# Nanobody substitutions against a cyanobacterial anti-sigma factor antagonist

The starting design is a nanobody whose three CDR loops rest on a largely helical face of the target, an anti-sigma factor antagonist from Cyanobacteriota. All structures and binding effects here are computed from modelled interfaces, and none is measured.

Target sequence: MNLTMNFQVTVNIDNEIAAIYLSGELTSNTFSEFQEVIEQVSDVNIQKLYLHMEKLTYMSSAGLRVIIFAKQKMGSQVDIYIIGASEMITDTLKKTGFHHSVILQDSI

Starting nanobody: QVQLQESGGGLVQPGGSLRLSCAASGSIEGILANGWYRQPPGKQREWVATINLLGITVYADSVKGRFAISRDNAKNTVYLQMNDLKPEDTAVYYCNAYVDDESSWGQGTQVTVSS

Co-folded model of the target and the binder:
């Protein structure tokens, strides 16, 4: 039982577009739920992956590793969008150069 | 707890080349990205280049085409190959590792390009 938080991940896949919605805190205690969804999505032929972070209040390096895993698994054929990420999260992506591997947007 | 040690700095003529090395030790398995930064005399530290866990390299516009960052996983060492050096490249060069939501820094190595 995870006693530390209200982290939630949901996914919708339609017509080669996957949208993943993240809320709460994405940490070393919660990242595996996000990773399971990424694995599920990677078994489907998609062209675009949207990671909605408008309700994500925190992301640790464990969460970033899942995004890296997604990029590695899906390759250059899939565009990965990060929607509505906080300044803290976007700063982390920029520090690590991963902002060149994804598309940062405030909204769709 | 990652320790970083730079080497390879020195005095070089304009148009010359140097290769900087950054050896990493400690808890290195968690490193997501490595980078080089520099601090010119009397100026703020500025970003130079990054290589991340995916092997993607990114460069500042001022060094693009002249500098190359690379990594040797067997030696846990990151390199900065600096070619066609210019007086404005004179700076203390710092290597950096981003791990566990923190940056680790080396102590720096001086590069001087004499005109």
């Amino acid at each position: 039982m995870n006693l530390t938080m209200n982290f939630q991940v949901t996914v919708n896949i339609d017509n080669e577009i996957a949208a993943i919605y993240l809320s709460g805190e994405l940490t070393s205690n919660t990242f595996s739920e996000f990773q399971e969804v990424i694995e599920q999505v990677s078994d489907v032929n998609i062209q675009k992956l949207y990671l909605h972070m408008e309700k994500l209040t925190y992301m640790s390096s464990a969460g970033l590793r899942v995004i890296i895993f997604a990029k590695q698994k899906m390759g250059s054929q899939v565009d990965i969008y990060i929607i509505g990420a906080s300044e803290m999260i976007t700063d982390t992506l920029k520090k690590t150069g991963f902002h060149h591997s994804v598309i940062l947007q405030d909204s769709i | 707890q990652v320790q970083l040690q730079e080497s390879g700095g020195g005095l070089v003529q304009p148009g010359g080349s140097l290769r900087l090395s950054c050896a990493a030790s400690g808890s290195i398995e968690g490193i997501l990205a490595n980078g080089w930064y520099r601090q010119p005399p009397g100026k703020q530290r500025e970003w130079v280049a990054t290589i991340n866990l995916l092997g993607i390299t990114v460069y500042a516009d001022s060094v693009k085409g002249r500098f190359a960052i690379s990594r040797d996983n067997a030696k846990n060492t990151v390199y900065l190959q600096m070619n066609d050096l210019k007086p404005e490249d004179t700076a203390v060069y710092y290597c950096n590792a981003y791990v566990d939501d923190e940056s680790s820094w080396g102590q720096g190595t001086q590069v001087t390009v004499s005109s």

Numbering runs sequentially along each chain, without an antibody scheme. In the binder's CDR1, L32 lies against target S61, L64 and R65, and A33 against T96. In CDR2, N52, L53 and L54 together cover target I68, K71, Q72 and F98, while V58 meets H100. In CDR3, Y98 rests on target T92 and T96, and D101 sits by S60, hydrogen-bonding to the S61 backbone. Every substitution is in the binder.

## L53->F, L54->N, I56->L

Is this mutant predicted to improve on the starting design? No, it is a step backward. The pose shifts, with F53 reaching target R65 and L56 meeting K71. N54 hydrogen-bonds to Q72 but gives up leucine's contacts with I68, K71 and F98, and binder D101 loses its hold on S60 and S61.

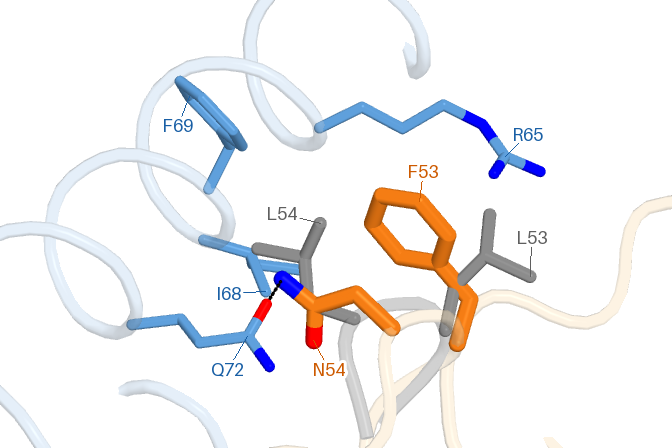
L54->N and L53->F near target R65, I68 and Q72, with the old binder laid onto the new pose, old side chains gray, new ones orange and target residues blue. Dashes in these pictures mark polar contacts in a single prediction; a bond that most other predictions lack is treated as absent in the text.

## A33->I, N52->S, I56->L

Do these substitutions strengthen or weaken the modelled complex? They weaken it. In a shifted pose, I33 adds target I68 and L56 reaches K71 and F98. However, the small S52 only grazes I68, and binder L53 and L54 both leave that residue. The lost hydrophobic packing may outweigh the gains.

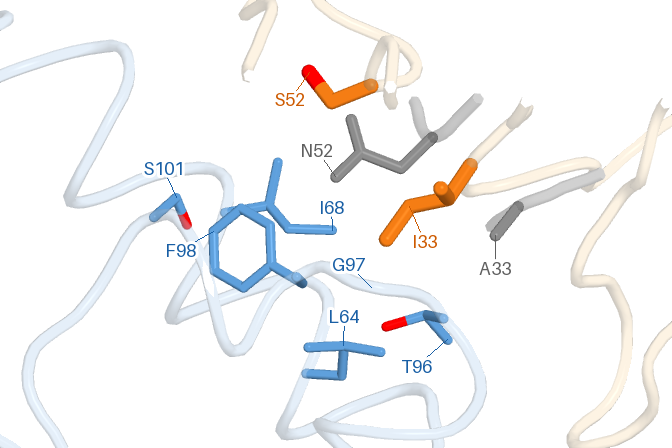
A33->I and N52->S near target I68, T96 and F98.

## L32->F, L54->N, I56->L

How is predicted binding affected? Negatively. No reliable pose emerges, so new contacts cannot explain the result. Two leucines that lay against the target's helix, spanning S61 to Q72, are replaced together.

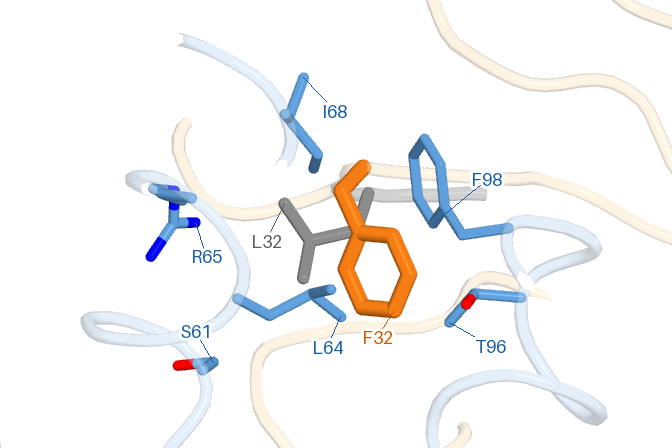
L32->F near target S61, L64 and R65, with the mutant laid onto the earlier pose.

## G30->Y, N52->I, V58->Q

Does this mutant bind better in the prediction? No, far worse, and its placement is uncertain. A large ring replaces a glycine that brushed target R65, while the binder's partners for F98 and H100 both change. No single substitution can be blamed.

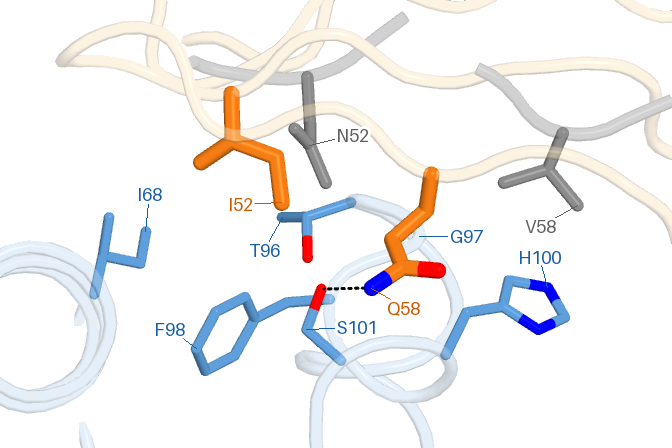
N52->I and V58->Q near target I68, F98 and H100.

## N52->S, L54->V, I56->T

Is the computed complex stronger or weaker? Much weaker, with no dependable pose. All three CDR2 side chains shrink, which might leave target I68 and F98 poorly covered.

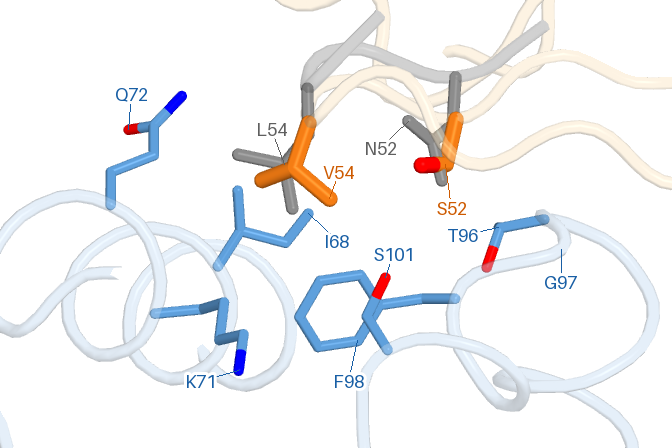
L54->V and N52->S near target I68, Q72 and F98.

## L54->N

What does this substitution alone do to predicted binding? It lowers it. Leucine lay against target I68, K71, Q72 and F98, whereas the polar asparagine only skims that area. Binder T50 gains T96, but L53 leaves I68 and D101 leaves S61. In this setting, asparagine appears to give up packing without finding a hydrogen bond in return.

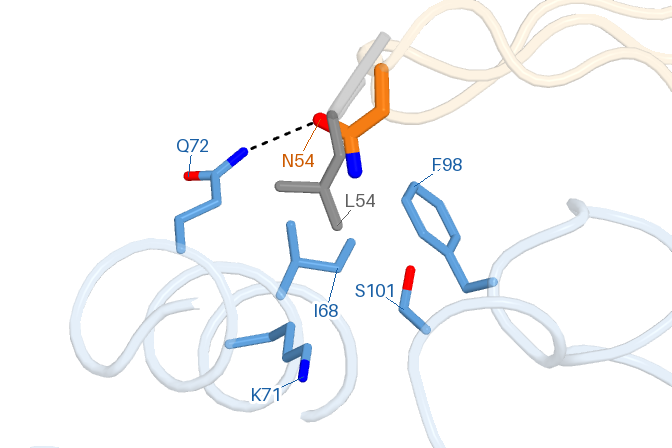
L54->N near target I68, K71, Q72 and F98.

## T50->W, L54->Q, D101->R

Is this mutant expected to beat the best design so far? No, it falls far behind and has no settled pose. Tryptophan adds bulk near target K95 and T96, glutamine replaces a well-packed leucine, and arginine reverses the charge beside S61. Any of these could contribute.

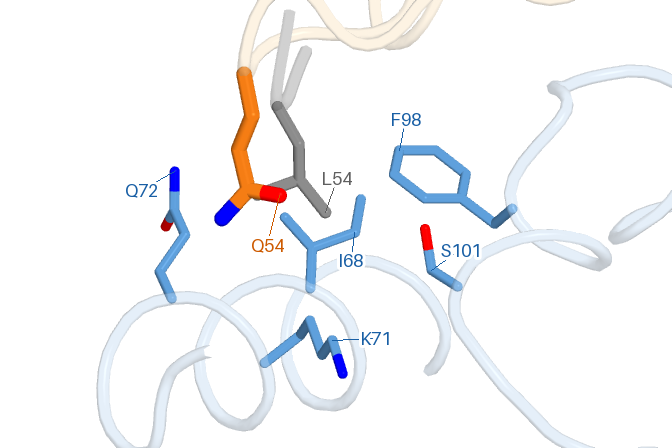
L54->Q near target I68, Q72 and F98, with the mutant laid onto the earlier pose.

## L32->Y, I56->T, V58->T

Do these changes tighten or loosen the modelled complex? They loosen it, and the binder cannot be placed with confidence. A ring again replaces the leucine facing target L64 and R65, though the two more polar CDR2 residues could also matter.

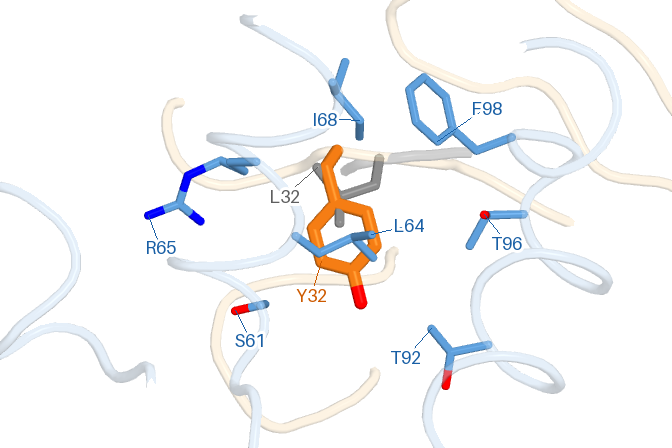
L32->Y near target S61, L64 and R65.

## G30->I, N52->R, D101->W

How does predicted binding respond? It drops sharply, leaving no trustworthy pose. Arginine puts a charge where the binder met target F98, and tryptophan cannot accept aspartate's hydrogen bond from the S61 backbone. Both are plausible but unproven causes.

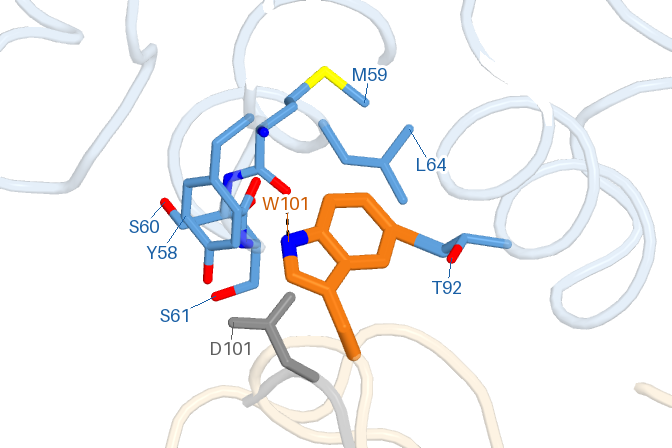
D101->W near target Y58, S60 and S61.

## I31->G, L53->A, Y98->R

Is this a predicted improvement? No, it is a long step backward, and the pose is unresolved. The substitutions remove side-chain bulk near target R65 and I68 and replace the ring lying on T92 and T96. Their separate effects are unknown.

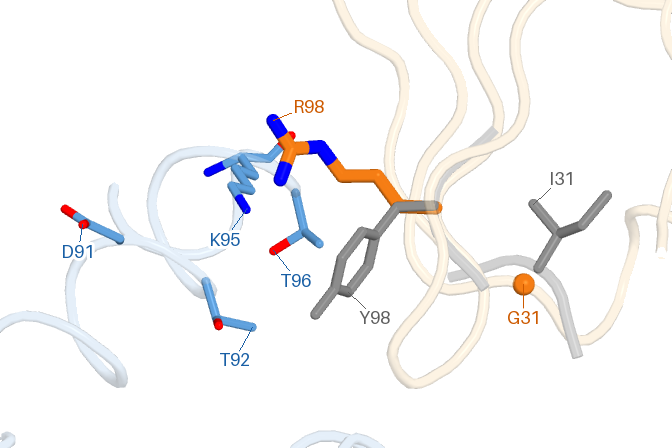
Y98->R and I31->G with target T92, K95 and T96, the mutant laid onto the earlier pose.

## A33->I, N52->T, L54->N

Do these substitutions strengthen or weaken the computed complex? They strengthen it greatly, and all three are carried forward. The pose shifts so that I33 covers target I68 and T96, and T52 covers I68 and F98. N54 hydrogen-bonds to Q72 and the I68 backbone. In the binder's framework, Y37 bonds to the K95 backbone and W47 meets G97 and H100.

L54->N was unfavorable alone, so its value seems to depend on its neighbors. Perhaps the branched I33 and T52 take over the hydrophobic packing and leave asparagine free to bond.

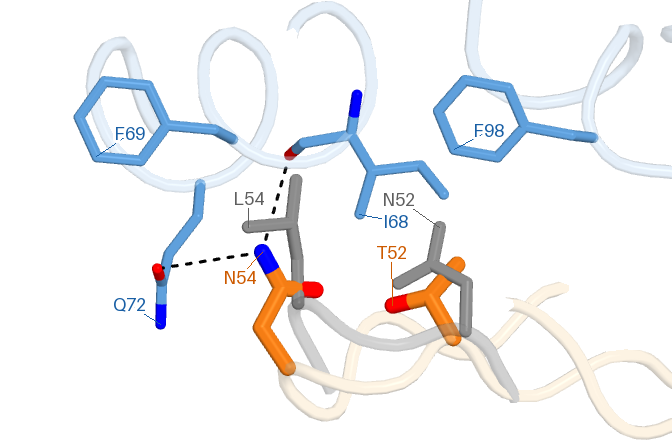
L54->N and N52->T near target I68, Q72 and F98, with the old binder laid onto the new pose.

## L53->F

How is predicted binding affected by this substitution? Positively, and F53 is kept. The ring retains leucine's contact with target I68 and extends to R65, whose long side chain suits an aromatic partner. That added contact is the likely benefit. The same substitution appeared in a weaker mutant earlier, but without I33 and T52.

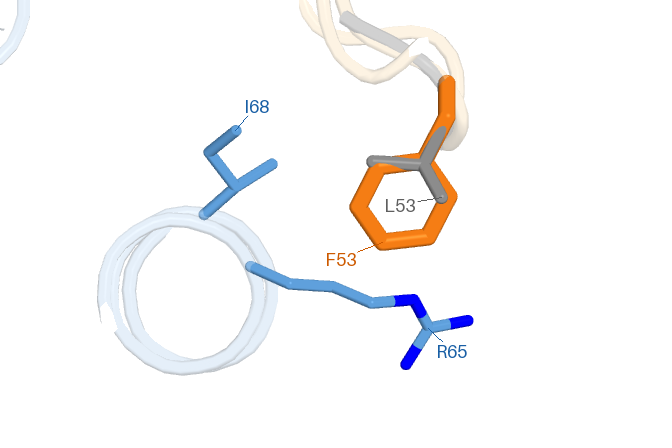
L53->F near target R65 and I68.

## G30->S, L32->I, I56->L

Is this mutant predicted to surpass the best design so far? No, it loses ground. S30 makes no lasting contact, and L56 meets target K71 and Q72 as isoleucine did. I32 keeps S61 but loses L64 and R65, and binder N54 loses its bond to the I68 backbone. Isoleucine's branching near the backbone may fit position 32 poorly.

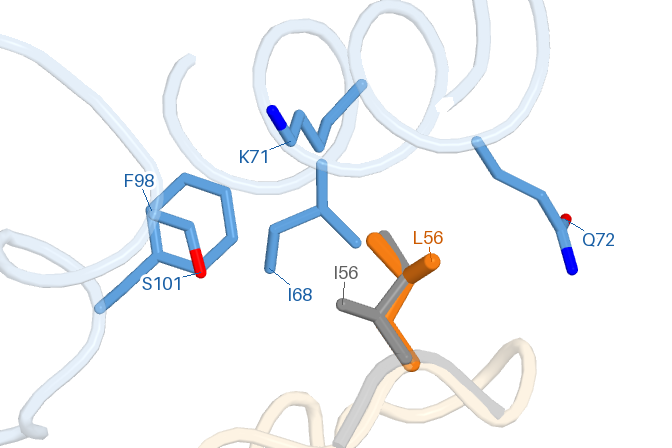
I56->L near target I68, K71 and Q72.

## I56->Y

Does tyrosine strengthen or weaken the modelled complex? It weakens it severely. The ring keeps target K71 but trades Q72 for S101. Binder D101 gains hydrogen bonding to S61, yet T50 and N54 lose their bonds to the T96 and I68 backbones, and W47 leaves G97. The ring may be too bulky for CDR2 to stay seated.

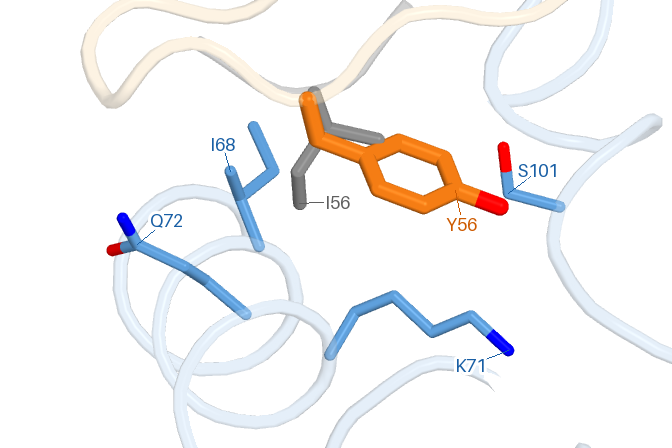
I56->Y near target K71, Q72 and S101.

## T50->S, T52->S, F53->I

What happens to predicted binding? It falls steeply. The serines preserve the threonines' contacts, and there are even gains on target I68 and F98. But I53 loses the ring's hold on R65 and I68, and binder Y98 leaves T92. Losing phenylalanine is a likely cause, though the smaller serines may also cost something.

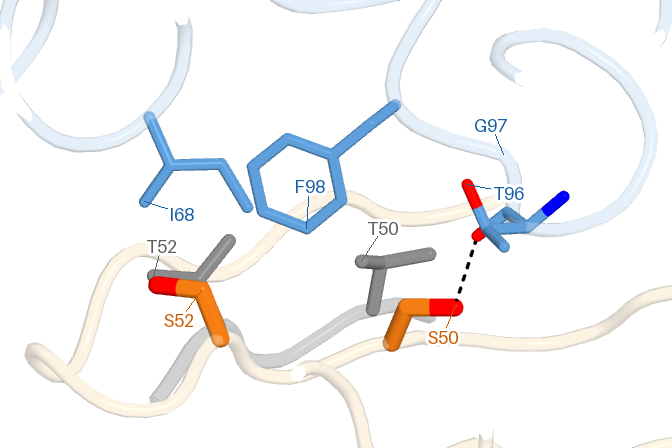
T52->S and T50->S near target I68, T96 and F98.

## G55->D, I56->L, S103->L

Is this mutant a predicted improvement on the best design so far? Yes, and all three substitutions are kept. D55 has no stable target contact, L56 retains K71 and Q72, and L103 in CDR3 newly lies against K95. Leucine suits the hydrocarbon part of a lysine, so this contact may help, but it is not tested alone. The gain comes despite binder W47 leaving G97, and T50 and N54 each losing hydrogen bonding, to T96 and Q72 respectively.

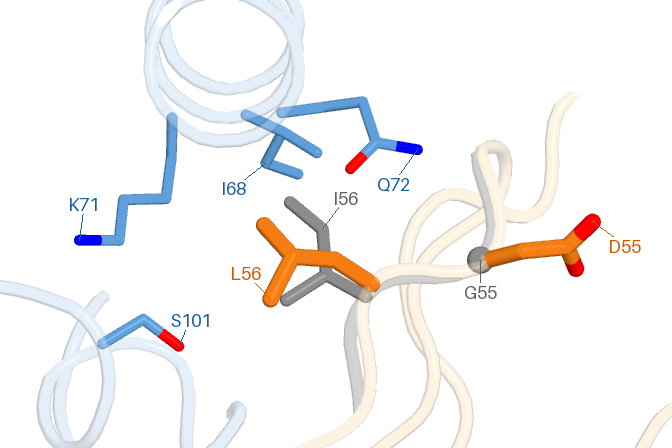
I56->L and G55->D near target K71 and Q72.

## T52->N, D101->R, L103->Y

Is the computed complex strengthened or weakened? It is greatly weakened, with no credible pose. The binder's partners for target I68 and F98, for S60 and S61, and for K95 all change at once, so the damage cannot be traced to one site.

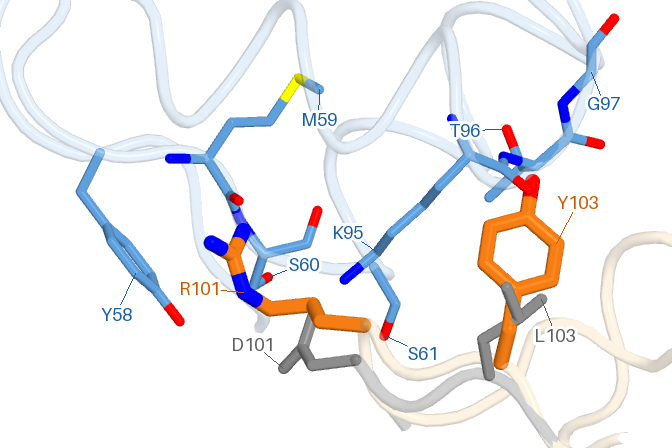
D101->R and L103->Y near target S60, S61 and K95, with the mutant laid onto the earlier pose.

## E29->D, T57->I, V58->S

How is predicted binding affected here? Hardly at all, and the substitutions are not kept. Positions 29 and 57 have no persistent target contact before or after. S58 exchanges valine's packing on target H100 for a hydrogen bond to S101, apparently an even trade.

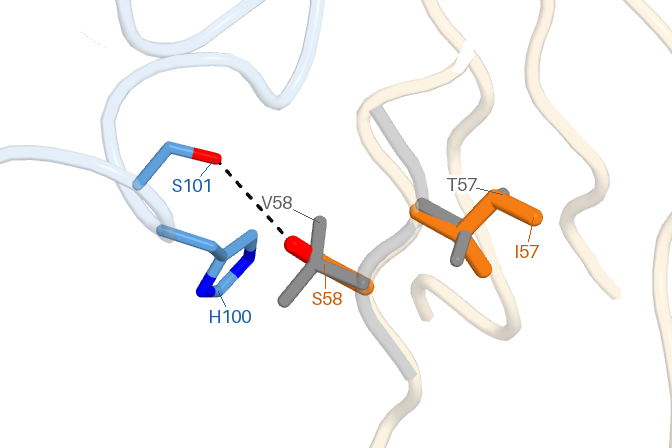
V58->S and T57->I near target H100 and S101.

## What this target wants from a binder

The best design overall carries A33->I, N52->T, L53->F, L54->N, G55->D, I56->L and S103->L. It is predicted to bind far better than the start, and its modelled interface is confident.

Final nanobody: QVQLQESGGGLVQPGGSLRLSCAASGSIEGILINGWYRQPPGKQREWVATITFNDLTVYADSVKGRFAISRDNAKNTVYLQMNDLKPEDTAVYYCNAYVDDELSWGQGTQVTVSS

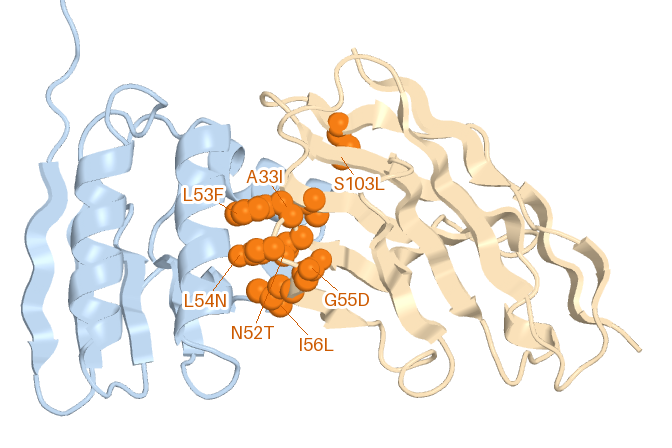
The whole final complex, with the target pale blue, the binder pale orange and side chains that differ from the start as orange spheres.

The predictions favor close hydrophobic cover of target I68 and F98, supplied by the branched binder residues I33 and T52. They favor an aromatic ring at binder position 53, spanning target R65 and I68, and leucine at 32 against S61, L64 and R65. Asparagine at 54, beside target Q72, is favored only in the designs that also carry I33 and T52. Position 56 suits leucine or isoleucine against target K71 and Q72.

Around this center, the favored design keeps binder Y98 on target L64, T92 and T96, D101 bonded to the S61 backbone, L103 on K95, and W47 on H100. Binder position 58 appears to accept valine or serine.

The predictions argue most directly against tyrosine at binder position 56, and against removing L54 with nothing to replace its packing. Mutants that replace L32 or D101, put serine at 52, or put alanine or isoleucine at 53 also fare worse, although each carries other substitutions that may share the blame.